Minibinder variants against a Chitinibacteraceae DUF1857 protein

The binder covers a mixed surface on a DUF1857 domain-containing protein from Chitinibacteraceae: a tyrosine-rich helix face, neighbouring strands and several loops. All structures and binding effects here are computed, not measured, and may be mistaken.

Target sequence: MRFEHLIEVNDANNPAVVALTTTQLWQGLMLRVETPQRFLEHIERVTVLERGDGWLLREVDFGRFVARDRITLVPHSVVRFDTEANAQHPGGSLAITLESPEEGHLFLRFVYDTPVPEPAAGAGEGEINYAAYLKAAYRQMDIDMMRHLRELAVLGQLD

Starting binder: SSNYDMDDIFDIVREKEPDALDEVIELAKKKGITLEQLKFIISHLALIGAGAKSLLEIFRKVLQ

Predicted starting complex, target first:
Amino acid sequence: MRFEHLIEVNDANNPAVVALTTTQLWQGLMLRVETPQRFLEHIERVTVLERGDGWLLREVDFGRFVARDRITLVPHSVVRFDTEANAQHPGGSLAITLESPEEGHLFLRFVYDTPVPEPAAGAGEGEINYAAYLKAAYRQMDIDMMRHLRELAVLGQLD
Amino acid sequence: SSNYDMDDIFDIVREKEPDALDEVIELAKKKGITLEQLKFIISHLALIGAGAKSLLEIFRKVLQ
């Protein structure tokens, strides 16, 4: 399953939305990379196993299971998470790209690629498209992350 | 054991947020989502970083 969606971060025509700089937005994404505990409940430990130029390998320990991510970075441009498959999870990937198509407008593009099967279009008993619910959950999680980043910016914690 | 079960993740969510999980189970049932499908979805979202409370809140919105 491949799922792509876009979140508008800044709209110069909407003064009700707190504007973020590209640097603030990138810093917020790096908080998700380095201190995922700020965004996720029930993390017991985060360990960086190895780090190189533009990448890191981390383990996130939730107590009963561990997720291992290979993360690749292009500063102020892209962060990519590749989660390794294990006995409990088939793995997958998320790429987050910062896009500024014009001055005063800033977007995040999210691309999920996971080995979740997609049932055929149309409803059937027990074959309802639960992939659509998973996609909706991905979108809502990313909206909630963006709300949290805006709150951190207001508090002066993205500088 | 290294054989980590989807039921273990679901049980953690149940321990943390039993009433919210019961509501989500009932909503999923109304949408024709089986308990096994719901366990898969919840466990998958938990692995990609949703917390128990946030995950149930997200999924409740999605099922309505």
């Amino acid at each position: 399953m491949r799922f792509e969606h876009l979140i508008e971060v800044n709209d110069a025509n909407n003064p009700a939305v707190v504007a973020l700089t590209t640097t603030q937005l990138w810093q917020g994404l790096m908080l998700r990379v380095e201190t995922p505990q700020r965004f996720l409940e029930h993390i017991e430990r985060v360990t960086v196993l190895e780090r190189g130029d533009g990448w890191l390998l981390r383990e996130v320990d939730f107590g009963r299971f561990v997720a291992r991510d290979r993360i690749t970075l292009v500063p102020h441009s892209v962060v990519r998470f590749d989660t390794e498959a294990n006995a409990q999870h088939p793995g997958g990937s998320l790429a987050i790209t910062l896009e500024s198509p014009e001055e005063g407008h800033l977007f995040l593009r999210f691309v999920y690629d996971t080995p979740v099967p997609e049932p055929a279009a149309g409803a059937g008993e027990g074959e309802i498209n639960y992939a659509a619910y998973l996609k909706a959950a991905y979108r809502q999680m990313d909206i909630d992350m963006m709300r949290h980043l805006r709150e951190l910016a207001v508090l002066g914690q993205l500088d | 054991s290294s054989n980590y079960d989807m039921d273990d993740i679901f049980d953690i969510v149940r321990e943390k947020e039993p009433d919210a999980l019961d509501e989500v189970i009932e909503l999923a049932k109304k949408k024709g989502i089986t308990l096994e499908q719901l366990k898969f979805i919840i466990s998958h979202l938990a692995l990609i970083g949703a917390g128990a409370k946030s995950l149930l809140e997200i999924f409740r919105k999605v099922l309505q």

The starting design is the first lead. Each step mutates the binder and is compared with the current lead, and its mutations carry forward only when it takes over.

Step 1 combines S43A, A52P and S54A, and ranks about the same. In binder helix 4, Pro52 rests against target His42 in place of Ala52's backbone hydrogen bond to target Glu41, possibly an even trade. Neither serine had a substantial contact to lose.

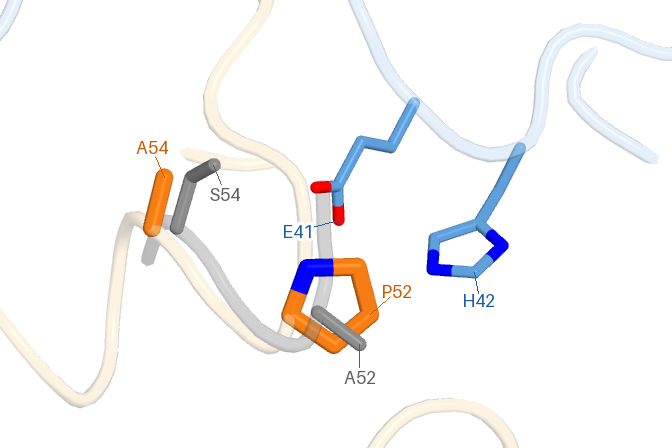
A52P and S54A beside target Glu41 and His42, with old side chains gray, new ones orange and target residues blue. Throughout, dashed lines are the polar contacts of just the one model drawn; the description keeps to bonds found in a majority of the models.

With I33S and I58K, step 2 ranks worse. The binder's Ile33, in a loop, had covered target Tyr133, while Ile58 in helix 4 met target Ala137, Gln140 and Met141. The variant cannot be placed reliably, so lost hydrophobic packing is only a likely cause.

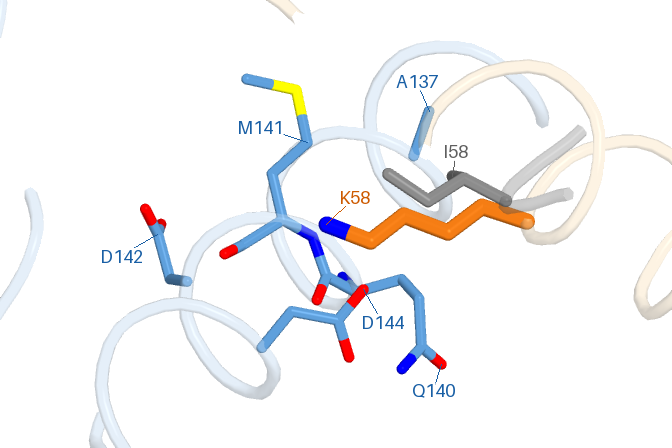
I58K overlaid on the earlier pose, with target Ala137, Gln140 and Met141.

Step 3, M6Q with I48V, leaves the ranking essentially unchanged. In binder helix 3, the shorter Val48 keeps target Met141 but no longer reaches Tyr138. Met6 in helix 1 had only grazed target Gln88.

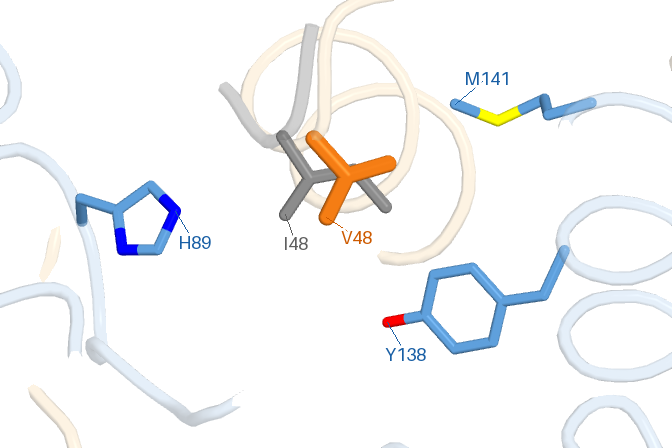
I48V near target His89, Tyr138 and Met141.

The modelled interface deteriorates in step 4, with L45K and L47Q, and no dependable pose emerges. From binder helix 3, Leu45 had contacted target Leu134, Ala137 and Tyr138, and Leu47 target Phe65 and His89. Polar replacements probably suit these largely nonpolar patches poorly.

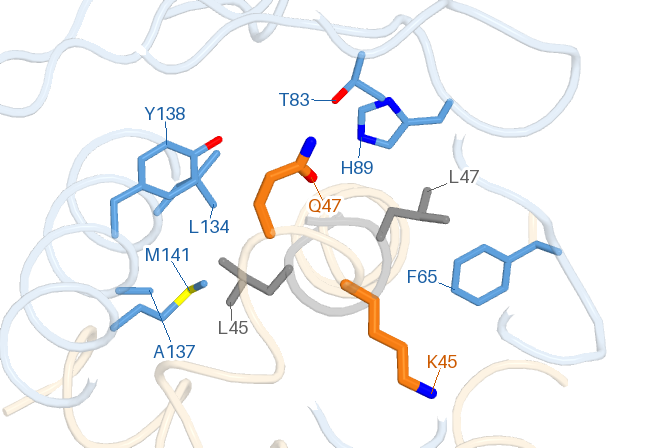
L45K and L47Q overlaid on the earlier pose, with target Phe65, His89, Leu134 and Tyr138.

Step 5 brings D5E, F59H and V62R, and scores below the current lead. Phe59 and Val62 in binder helix 4 had both leaned on target Tyr133, whereas loop residue Asp5 was peripheral. Added polarity over the tyrosine may be responsible, but the variant's placement is uncertain.

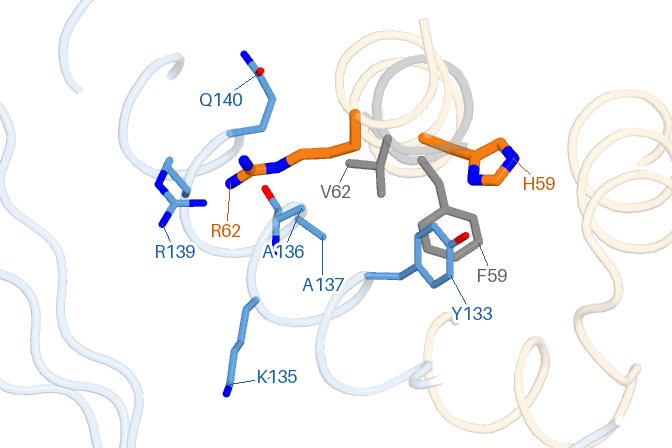
F59H and V62R overlaid on the earlier pose, with target Tyr133, Ala136 and Ala137.

In step 6, Y4Q, Q37L and F59Y are predicted to destabilize the complex. The original residues, in the binder's opening loop, helix 3 and helix 4, met target Gln88, Tyr130 and Tyr133 respectively. With no trustworthy new pose, their effects cannot be separated.

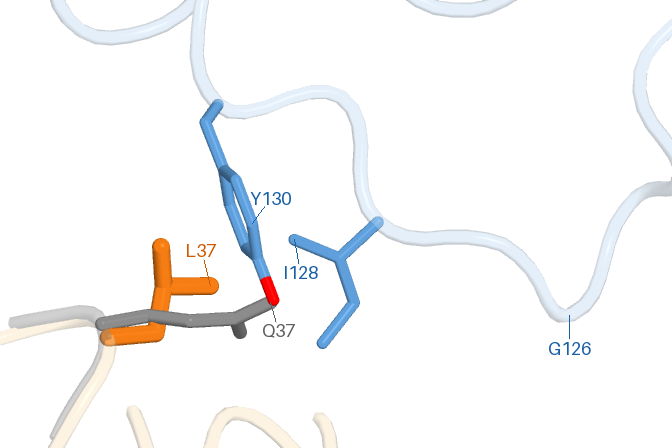
Q37L near target Gly126, Ile128 and Tyr130.

Step 7 pairs D5N with K31M and ranks far better, becoming the current lead. Met31 in binder helix 2 lies against target Tyr133, which lysine only brushed, while Asn5 has no stable contact. The binder shifts: its Lys16 gains a salt bridge to target Glu44, and its Ile48 and Ile58 leave target Met141. Methionine suits an aromatic face, but either mutation could drive the gain.

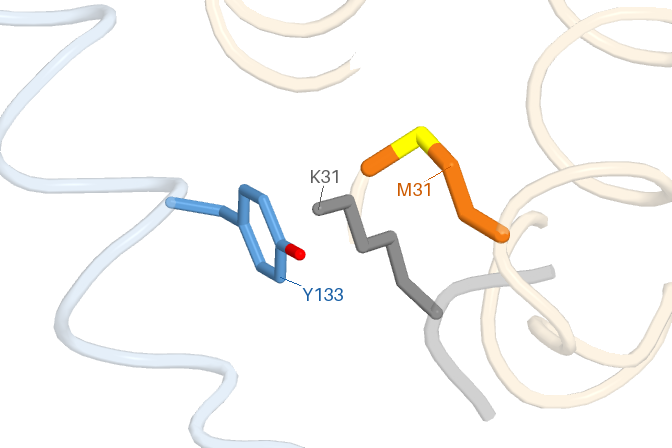
K31M beside target Tyr133.

F40E and L47I, in step 8, score far below the new lead. Both sit in binder helix 3. Glu40 keeps target Val116 but loses Tyr130. Ile47 still touches target His89 but gives up Phe65, Pro90 and the backbone hydrogen bond to His89. Trading a ring for a charge and moving leucine's branch point may both loosen the fit.

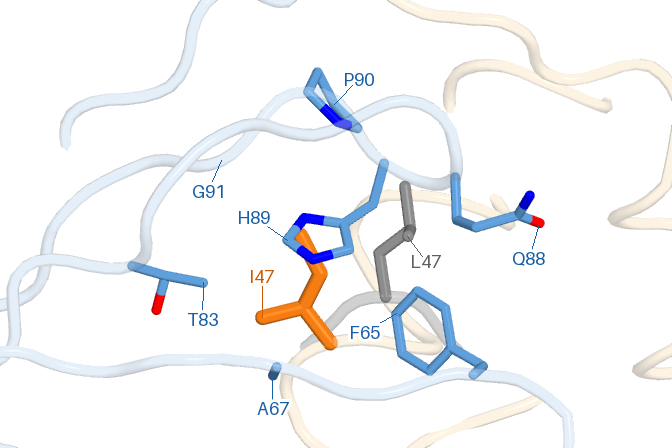
L47I among target Phe65, His89 and Pro90.

Step 9 makes M31K and L47V, and the modelled interface deteriorates sharply. The binder's Lys31 again only skims target Tyr133. Its Val47 gains target Thr83 and Gly91, including a backbone hydrogen bond to Thr83, but leaves Phe65 and Pro90. Valine may be too short to span this site, though the loss of methionine could also matter.

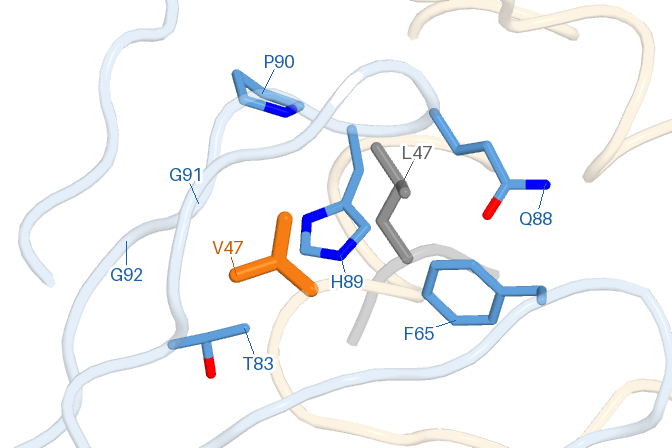
L47V among target Phe65, Thr83, His89 and Gly91.

Step 10, with D8P and I48P, ranks far worse. The binder's Pro8 meets target Arg64 and Gln88, and its Pro48 exchanges target Tyr138 for Leu94 and Tyr112. Neighbouring Gly49 loses its backbone hydrogen bond to target Glu41. Both prolines fall in helices, where their rigid ring and missing amide hydrogen probably cost more than the new contacts return.

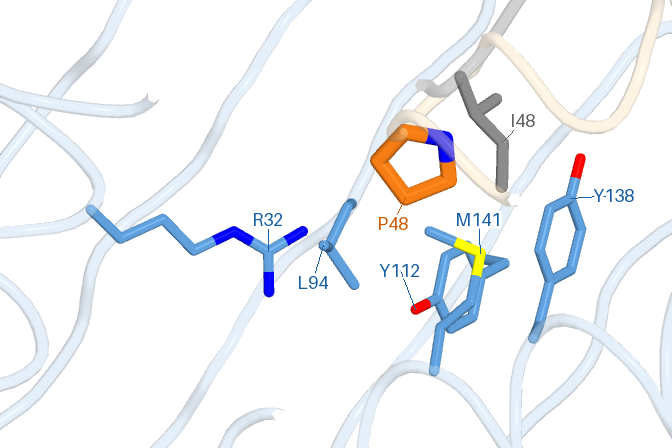
I48P near target Leu94, Tyr112 and Tyr138.

N3F and L47K put step 11 below the current lead. The binder's Lys47 preserves leucine's contacts with target Phe65, His89 and Pro90, and Phe3 in the opening loop finds no lasting partner. The contacts do not explain the drop, although a partly buried charge or an exposed ring might.

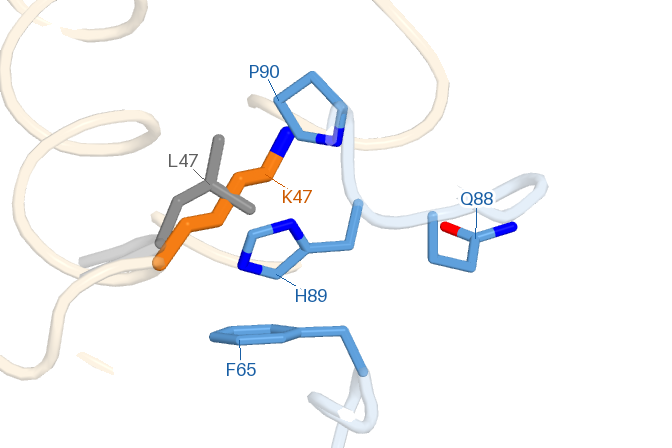
L47K beside target Phe65, His89 and Pro90.

In step 12, K16E, H44N and L47I are predicted to destabilize the complex greatly. Glu16 in binder helix 1 hydrogen-bonds to target His42 but forfeits the salt bridge to target Glu44. In helix 3, Asn44 retains target Val116 and Leu134, while Ile47 again loses target Pro90 and the hydrogen bond to His89. The pose also moves, parting the binder's Met31 from target Tyr133, so several losses may contribute.

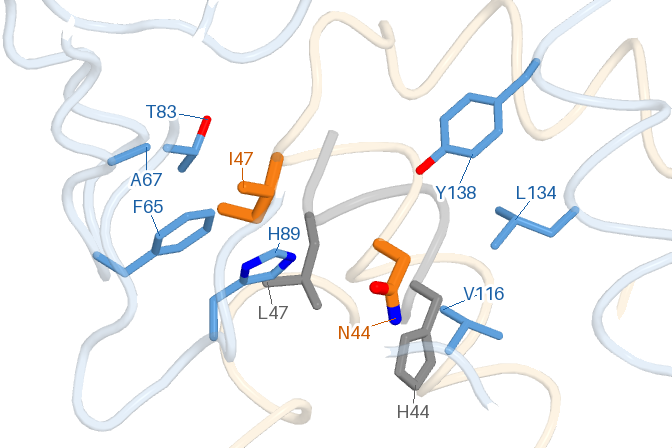
H44N and L47I with target Phe65, His89, Val116, Leu134 and Tyr138.

Step 13 introduces E15L and I41F, and ranks far worse. Glu15 in binder helix 1 had formed a salt bridge with target Arg64, which leucine cannot do. Ile41 in helix 3 had fitted against target Tyr130 and Tyr133, where a ring may be too bulky. There is no reliable pose to confirm either explanation.

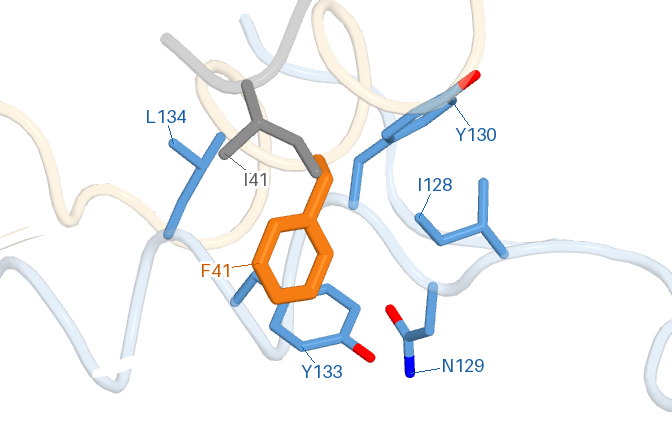
I41F overlaid on the earlier pose, with target Tyr130, Tyr133 and Leu134.

With Q37M and L45F, step 14 scores far below the current lead, and its binding mode is unresolved. In binder helix 3, Gln37 had lain against target Ile128 and Tyr130, and Leu45 against target Leu134, Ala137 and Tyr138. Both replacements are hydrophobic, which suggests that shape matters here as well as polarity.

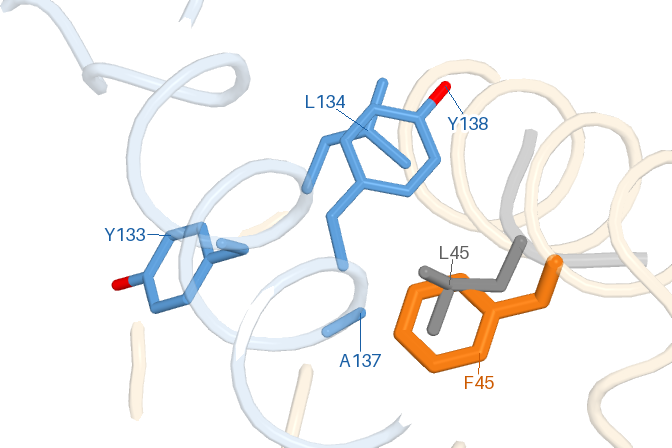
L45F near target Leu134, Ala137 and Tyr138.

Under I33V and F40W, in step 15, the modelled interface deteriorates markedly. The binder's Val33 keeps target Ile128 but loses Tyr133. Its Trp40 adds target Pro117 and Leu134 to phenylalanine's Val116 and Tyr130. The broader contact does not account for the result; uncovering Tyr133 or accommodating the larger ring may be costly.

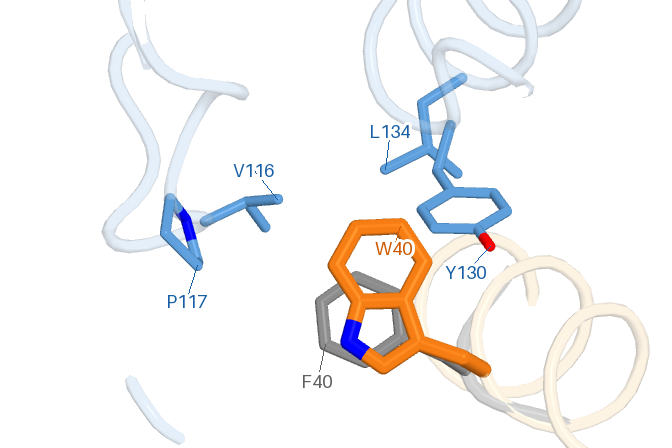
F40W among target Val116, Pro117, Tyr130 and Leu134.

Step 16, E17M with A46F, ranks far worse and yields no convincing placement. The binder's loop residue Glu17 had sat near the like charge of target Glu41, but also hydrogen-bonded to target His42, and methionine removes both features. Ala46 in helix 3 had just reached target Phe65, and a ring there may cause crowding.

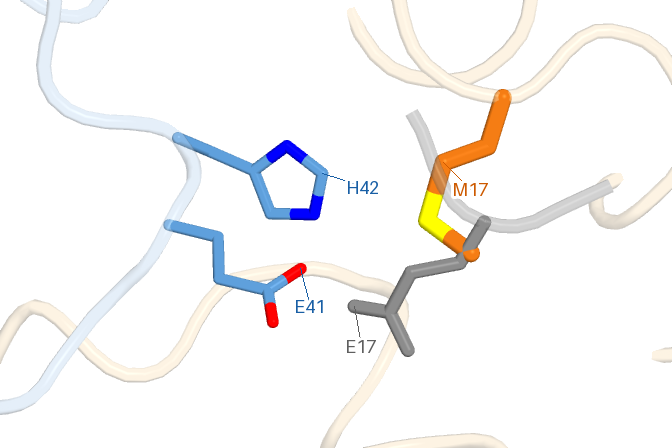
E17M beside target Glu41 and His42.

Step 17 combines M31K, I48R and F59L, and the modelled interface improves greatly, making this the current lead. Where the binder's Ile48 touched only target Tyr138, Arg48 also lies along Leu94, Tyr112 and Met141 and hydrogen-bonds to Thr83. In the shifted pose, the binder's Lys31 contacts target Tyr133, while Leu59 leaves that ring. Arginine's long nonpolar stem and polar tip plausibly suit this pocket, although no variant isolates its effect.

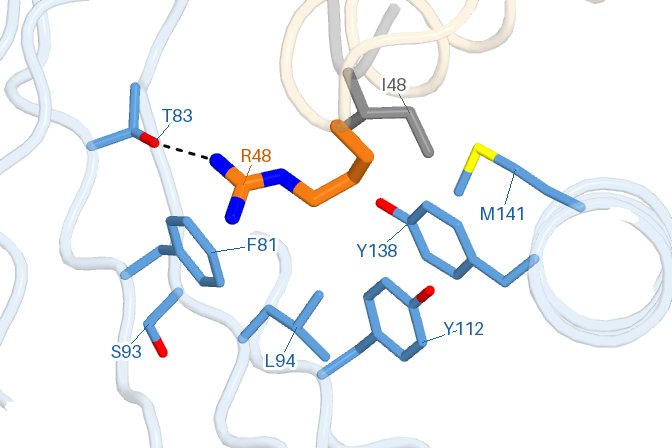
I48R among target Thr83, Leu94, Tyr112, Tyr138 and Met141.

The step 17 design is the best overall and ranks far better than the start. It carries D5N, I48R and F59L, with position 31 back to lysine.

Final binder: SSNYNMDDIFDIVREKEPDALDEVIELAKKKGITLEQLKFIISHLALRGAGAKSLLEILRKVLQ

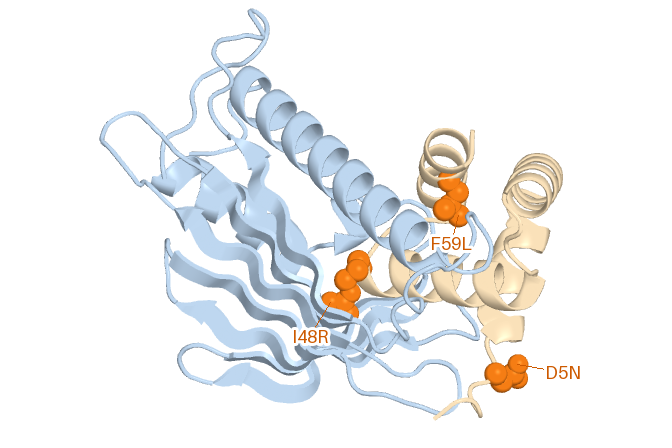
The final complex, with the target pale blue, the binder pale orange and side chains that differ from the start as orange spheres.

The predictions favor a binder built around helix 3. Its Phe40, Ile41, His44 and Leu45 cover target Tyr130, Leu134, Ala137, Tyr138 and their surroundings. Leucine is preferred at binder position 47, against target Phe65 and His89: every variant replacing it ranks lower, though always with other mutations present. At position 48, valine is tolerated, but the best design has a long side chain with a polar tip reaching target Thr83.

Around that core, the models favor hydrophobic binder residues at 33, 58 and 62 along the target helix bearing Tyr133, an acid at 15 opposite target Arg64, and a small residue at 46. They appear to disfavor prolines at 8 and 48, charges at 40, 45, 47, 58 and 62, and bulkier aromatics at 40, 41, 45 and 46. Each of these preferences is inferred from mutations made in combination.